# Swapping residues in a minibinder for a Burkholderiales acyl-CoA thioesterase

Target acyl-CoA thioesterase: MRLDIPEHKILVHELSMPIMWGDMDALGHVNNTVYFKYMEQARVTWIEAISGSVDGRDEGPVIANAFFNFYRPLVFPGDLVVKLYVADPGRTSIDTFVTIERSDEPGSPYAAGGATLVWVSSAEGRPVPLPEPIRALKGTPALPASDAPPALPGK

Starting binder, 89 residues: SKSRTFQLDDDITVKATLDDDGLLQIQVLNDDGEILGMWFFFPYDGDDEPPPVSENGNFYFNNVDEFEELFDNEEDLVEFLKELIEDDD

Structure prediction before any mutation:
């Protein structure tokens, strides 16, 4: 898979949660779309922790894209840990990445994914600078990712 | 909505769907029909032109006109999907 989790990244948040029986599909494992809900939950709790929970009505993140690679199926029962990482933030955007692990198998991801976030003003419909706590991450030592995702092909 | 299915290599099938709202969904499947990966590219409907892109170069908003053009040109679509999915060995 081209969209790998980069080696050079900053761990910014962890979220532990039970695997819910209702997350299982008819085949007996977590539905692939539910993994995106786990990523969303980790992202929201991270942003709440750094922004003071202003609901994001004026300025807030939107998702440009999201992805997951699935390595092994998750099954109930058990607990999972979502680890949320960021790469070097831009002016208005940041790449985020996650790994999904079982709590009883640390260091052995079941899935990995990510999303690109852009901060926008909902009133003006345009990008705005990242919040100060996220901009402050630019001063934290991080090595760049070794690969970049592909650009759209030109005509 | 538009949908395309490609055999990317011997064991990998790719399904790409662009819905009427401009959401691009990509699924990568093995021979057994198991999903190995999923991607979503969300439409941009802000007032600014051009739509914002990742400043770090990782991903794009789905620019609906650009992705509709990709679905109209199979060779460009296949090239985009290969760039997205294939690892450099």
């Amino acid at each position: 898979m081209r969209l790998d989790i980069p080696e050079h990244k900053i761990l910014v948040h962890e979220l532990s949660m039970p695997i819910m029986w209702g997350d299982m599909d008819a085949l007996g494992h977590v539905n692939n779309t539910v993994y995106f809900k786990y990523m969303e939950q980790a992202r929201v709790t991270w942003i709440e922790a750094i922004s003071g929970s202003v609901d994001g009505r004026d300025e807030g993140p939107v998702i440009a894209n999201a992805f997951f690679n699935f390595y092994r199926p998750l099954v109930f029962p058990g607990d999972l840990v979502v680890k949320l990482y960021v790469a070097d933030p831009g002016r208005t955007s940041i790449d985020t990445f996650v790994t999904i692990e079982r709590s009883d198998e640390p260091g052995s991801p079941y899935a990995a994914g990510g999303a690109t976030l852009v901060w926008v003003s909902s009133a003006e419909g345009r990008p705005v600078p990242l919040p100060e706590p996220i901009r402050a991450l630019k001063g934290t030592p991080a090595l760049p990712a070794s690969d970049a995702p592909p650009a759209l092909p030109g005509k | 909505s538009k949908s395309r299915t490609f055999q990317l290599d011997d064991d990998i099938t790719v399904k790409a769907t662009l819905d009427d709202d401009g959401l691009l969904q990509i699924q990568v499947l093995n021979d057994d029909g198991e999903i190995l990966g999923m991607w979503f590219f969300f439409p941009y409907d802000g007032d600014d032109e051009p739509p914002p892109v990742s400043e770090n170069g990782n991903f794009y908003f789905n620019n609906v006109d650009e992705f509709e053009e990709l679905f109209d040109n199979e060779e460009d679509l296949v090239e985009f999907l290969k760039e997205l999915i294939e690892d450099d060995d």

At the start, the binder's fourth strand pairs with the target strand running from Ile63 to Phe70, its side chains also reaching the target helix that carries Asn32, Thr33 and Phe36. All structures and outcomes here are computed predictions, not assay measurements. Swaps are always in the binder, and each variant is compared with the working design, the best so far.

## Variant 1

p.Met38Leu + p.Phe42Asp + p.Glu79His + p.Glu86Asp makes a far poorer predicted binder, with no reliable placement on the target. Binder Met38 had rested against target Thr33, Phe36 and Phe70, and binder Phe42 against target residues 63–65. Branching at 38 or charge at 42 may disrupt that packing.

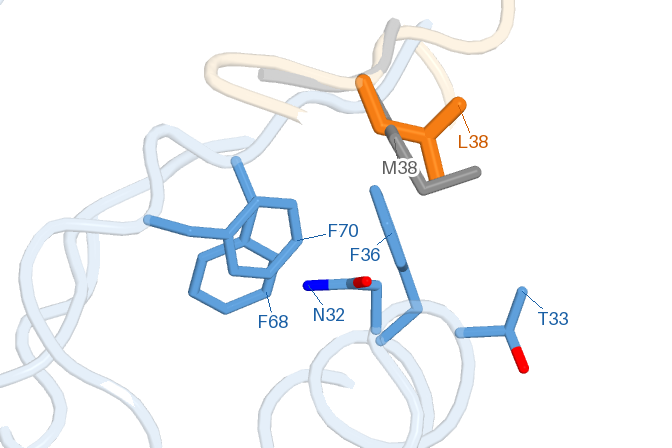
p.Met38Leu laid onto the earlier pose near target Thr33, Phe36 and Phe70, with the old side chain gray, the new orange and target residues blue. These views use one predicted model apiece and draw its polar contacts as dashes; the text follows the consensus of the predictions, so the two can differ.

## Variant 2

With p.Trp39His + p.Asp48Glu, the predicted binder is about as good as before and is not kept. The smaller ring at binder position 39 still meets target Met1, Leu3 and Phe67. As the pose shifts, binder Glu48 touches target Arg126 without the former salt bridge, while binder Ser54 gains a hydrogen bond to target Asp95.

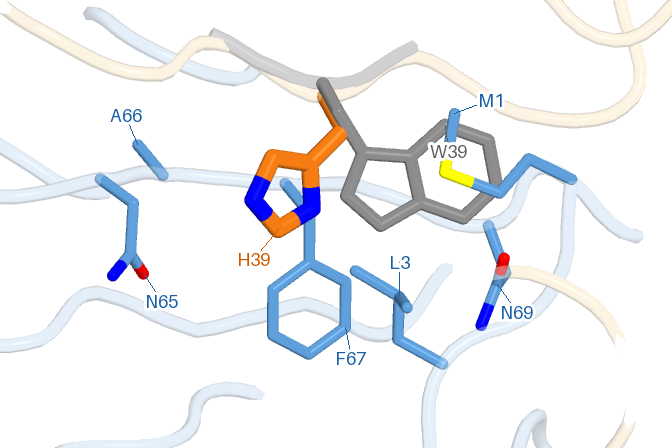
p.Trp39His beside target Met1, Leu3 and Phe67.

## Variant 3

p.Phe40Met + p.Phe59Tyr yields a comparable predicted binder, so the starting design stays. Binder Met40 preserves both the packing against target Phe36 and the backbone pairing with target Ala66, suggesting that a flexible hydrophobic chain can stand in for the ring.

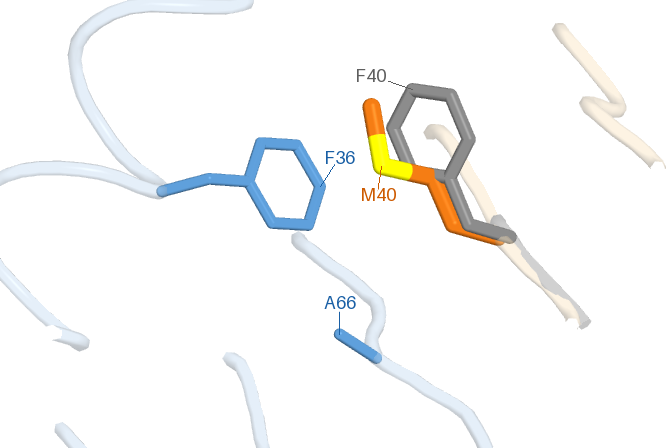
p.Phe40Met beside target Phe36 and Ala66.

## Variant 4

p.Leu36Gln + p.Gly37Ser + p.Pro51Asp + p.Ile85Leu is a better predicted binder and becomes the working design. In a shifted pose, binder Asp51 forms a salt bridge with target Arg91 and backbone hydrogen bonds to target Thr92 and Ser93, where proline had no stable contact. Binder Ser37 settles against target Asn69, which glycine only grazed, and binder Gln36 retains the backbone bond to target Phe70. The charge pair plausibly helps, though no swap is isolated.

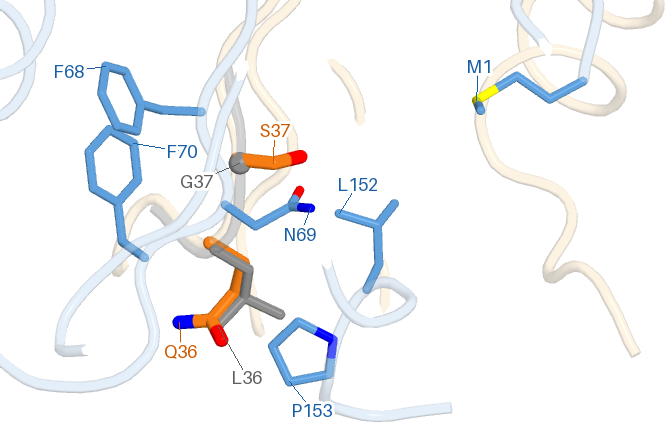
p.Leu36Gln and p.Gly37Ser beside target Phe68, Asn69 and Phe70.

## Variant 5

p.Asp65Glu + p.Asp87Leu gives a better predicted binder, and both swaps carry forward. The pose moves, but neither new side chain holds a lasting target contact, and binder Asp87 had only brushed target Leu152. The contacts do not explain this gain.

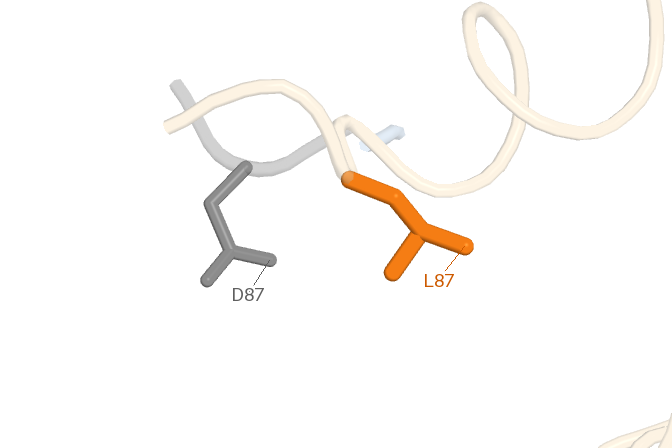
p.Asp87Leu, with the old binder laid onto the new pose and no target residue near enough to draw.

## Variant 6

p.Ser37His + p.Asp47Tyr + p.Phe59Asp + p.Leu84Gly is a poorer predicted binder and is set aside. Binder His37 adds a hydrogen bond to target Asn69 and reaches target Leu3. Binder Tyr47 trades a backbone bond with target Gly125 for packing against target Val120, Arg126 and Pro127. That lost bond, or glycine loosening the binder's second helix, may outweigh the additions.

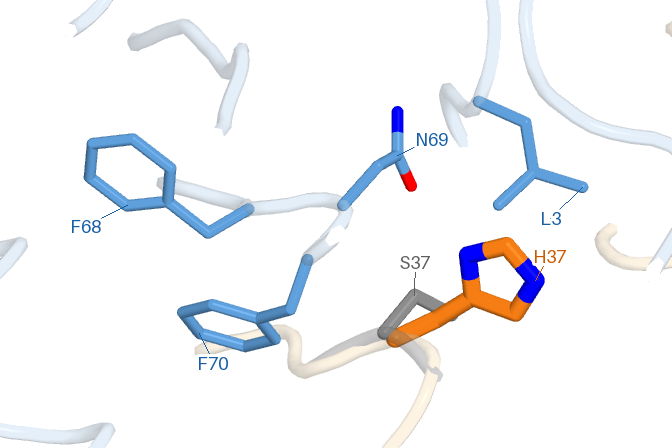
p.Ser37His beside target Leu3 and Asn69.

## Variant 7

p.Asp51Ser + p.Ser54Met + p.Glu55Tyr + p.Phe59Trp also produces a poorer predicted binder and is dropped. Binder Tyr55 leans on target Asp95, replacing a glutamate that sat unfavorably near target Asp88. However, neutral binder Ser51 gives up the salt bridge to target Arg91, a likely cost.

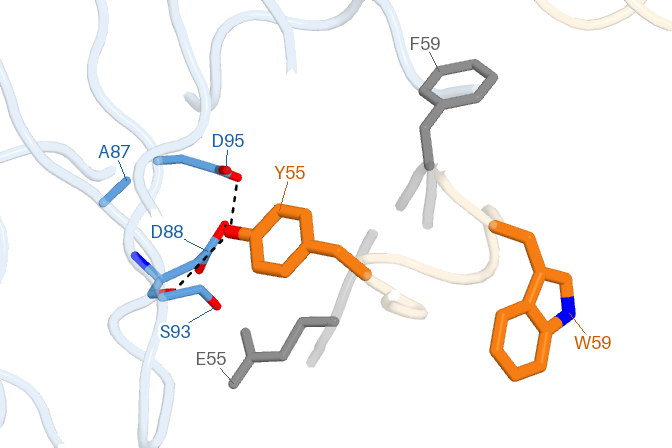
p.Glu55Tyr and p.Phe59Trp near target Asp88 and Asp95, with the old binder laid onto the new pose.

## Variant 8

With p.Ser37Asp + p.Leu84Asp, the design becomes a far poorer predicted binder, and neither swap stays. Binder Asp37 only skims target Asn69, where serine sat snugly, and binder Trp39 loses target Leu3 as the pose changes. Leucine at binder position 84 had little target contact, so a charge there may instead unsettle the binder's own fold.

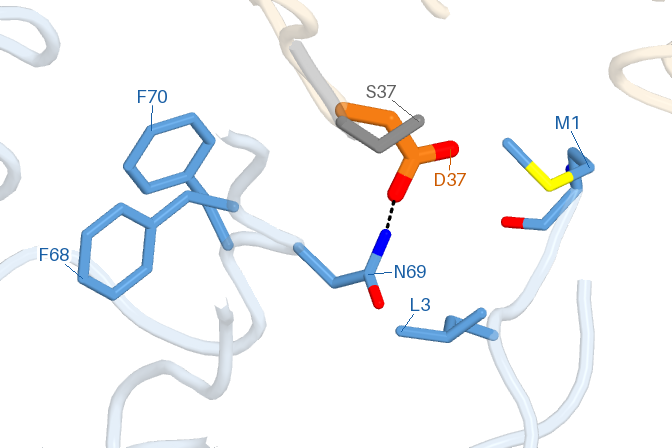
p.Ser37Asp beside target Phe68, Asn69 and Phe70.

## Variant 9

p.Phe42Tyr + p.Asp48Glu + p.Tyr60Arg makes a better predicted binder, the new working design. Binder Tyr42 keeps phenylalanine's packing on target Ile63 and Ala64, position 48 moves from target Arg126 to Pro127, and binder Arg60 has no stable partner. The shifted pose brings binder Val53 onto target Ile94 and binder Phe61 onto target Thr116. These indirect gains may matter more than the swapped side chains' own contacts.

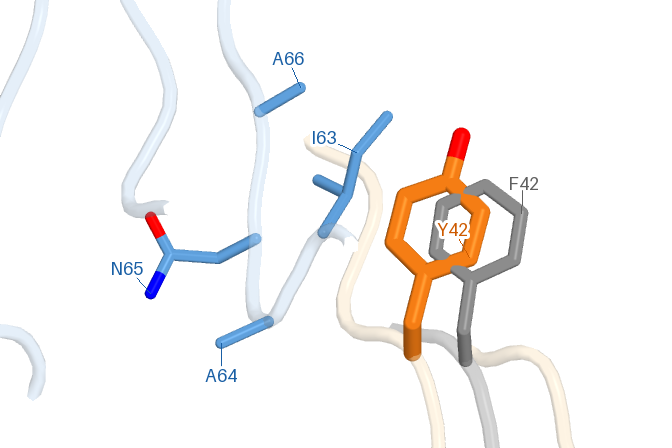
p.Phe42Tyr beside target Ile63, Ala64 and Asn65.

## Variant 10

p.Ile35Val + p.Ser54Asp results in a poorer predicted binder and is not adopted. Valine at binder position 35 still meets target Asn32 and Phe70, while binder Asp54 loses serine's faint touch on target Ala142 and Leu143. The cost may lie in the altered pose, which gives up packing against target Ile94, Thr116 and Pro127.

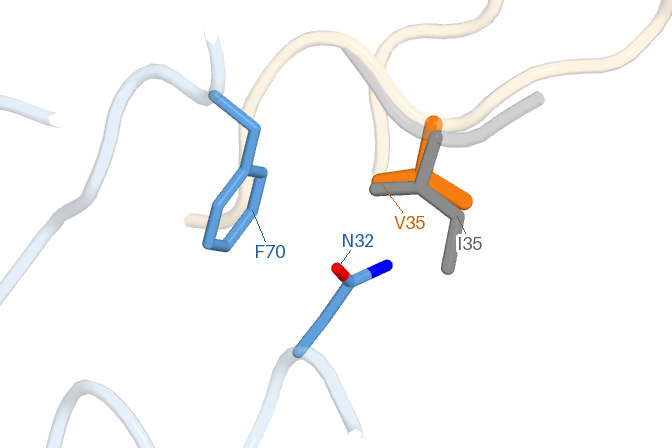
p.Ile35Val beside target Asn32 and Phe70.

## Variant 11

p.Met38Asp + p.Glu66Ala + p.Phe80Leu + p.Glu83Asp is a far poorer predicted binder and is discarded. Binder Asp38 loses target Thr33 and puts a charge against target Phe36 and Phe70, probably a poor match. Binder Ala66 forfeits the salt bridge to target Lys155, and the smaller residues at 80 and 83 release target Pro150 and Leu152. Any of these losses could contribute.

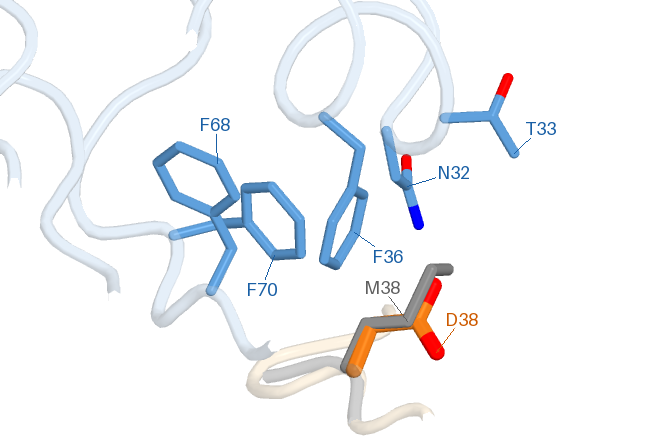
p.Met38Asp beside target Thr33, Phe36 and Phe70.

## Variant 12

A variant with p.Phe40Ile + p.Tyr44Trp + p.Pro52Val is a poorer predicted binder, leaving the working design unchanged. Binder Ile40 still contacts target Phe36, and binder Trp44 extends from target Val120 to Pro127. Yet packing against target Ile94 and Thr116 disappears, perhaps because removing the rigid proline changes the binder loop.

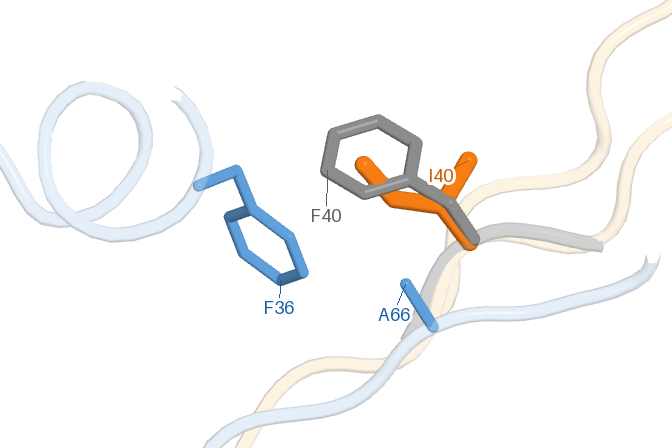
p.Phe40Ile beside target Phe36 and Ala66.

## Variant 13

p.Glu49Asp + p.Asn58Asp + p.Phe59Asp + p.Phe61Trp gives a poorer predicted binder and is not retained. The three aspartates make little or no target contact. Binder Trp61 keeps target Val118 and reaches Val62, but loses phenylalanine's contacts with target Ala64, Thr116 and Lys155. The larger ring may fit this patch less well.

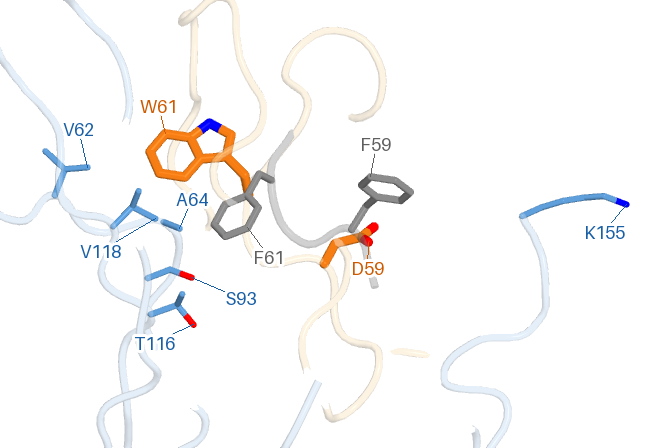
p.Phe61Trp and p.Phe59Asp near target Val62, Ala64, Thr116 and Val118.

## Variant 14

Combining p.Tyr42Lys + p.Arg60Glu + p.Asp76Asn produces a poorer predicted binder, which is set aside. Binder Lys42 maintains the backbone pairing but no longer packs against target Ile63 and Ala64, nonpolar residues that probably suit a ring better. A new salt bridge from binder Glu60 to target Lys155 does not rescue the variant.

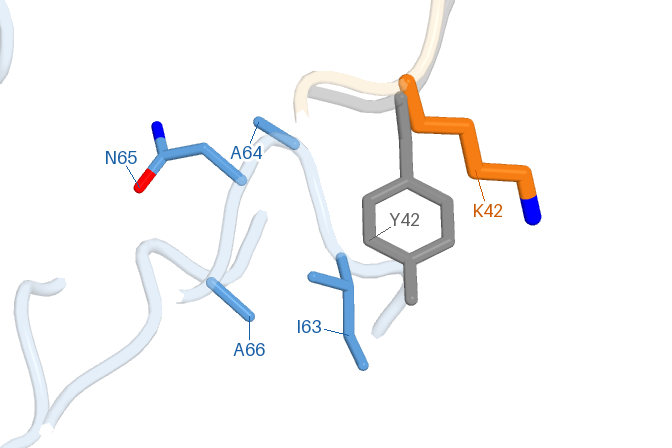
p.Tyr42Lys beside target Ile63 and Ala64.

## Variant 15

p.Arg60Tyr + p.Glu83Asp + p.Leu84Ile + p.Glu86Ser is a poorer predicted binder and is not kept. Binder Tyr60 only grazes target Asn65. Shorter Asp83 and β-branched Ile84 in the binder's second helix both lose target Pro150, and binder Phe61 leaves target Thr116, which together may explain the decline.

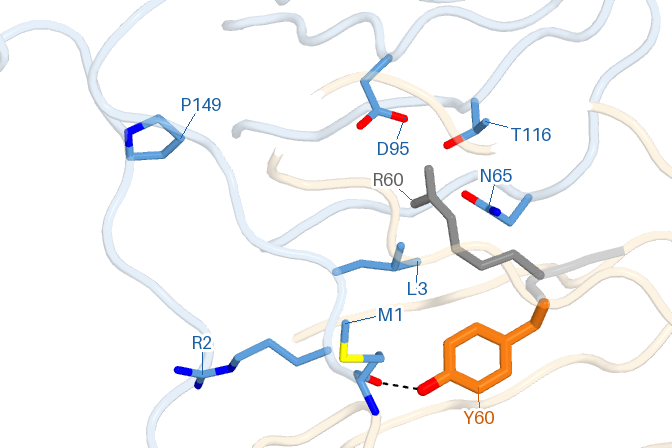
p.Arg60Tyr near target Asn65, Asp95 and Thr116.

## What this target wants from a binder

The best design is variant 9, which also carries the swaps of variants 4 and 5. It is a far better predicted binder than the start, with a confidently modelled interface.

Final binder: SKSRTFQLDDDITVKATLDDDGLLQIQVLNDDGEIQSMWFFYPYDGDEEPDPVSENGNFRFNNVEEFEELFDNEEDLVEFLKELLELDD

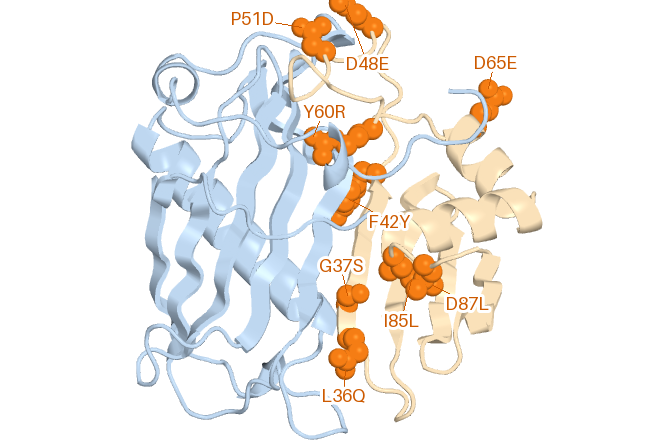
The final complex, with the target pale blue, the binder pale orange and side chains that differ from the start as orange spheres.

Most lessons are inferred from grouped swaps. The predictions favor a strand whose binder positions 36, 38, 40 and 42 pair with the backbone of target Phe70, Phe68, Ala66 and Ala64. Along it, they favor small, neutral serine at 37, methionine at 38, and an aromatic ring at 42. Histidine appears tolerated in place of tryptophan at 39, and methionine in place of phenylalanine at 40.

Beyond the strand, they favor binder Asp51 facing target Arg91, binder Val53 on target Ile94, and binder Phe61 across target Ala64, Thr116 and Val118. Binder Glu66, Phe80, Glu83 and Leu84 hold the target's tail from Pro150 to Lys155.

The predictions argue against charge at binder positions 37, 38, 42 and 84, and against enlarging Phe61. New contacts alone are no guide, since several poorer predicted binders gain some while losing established ones.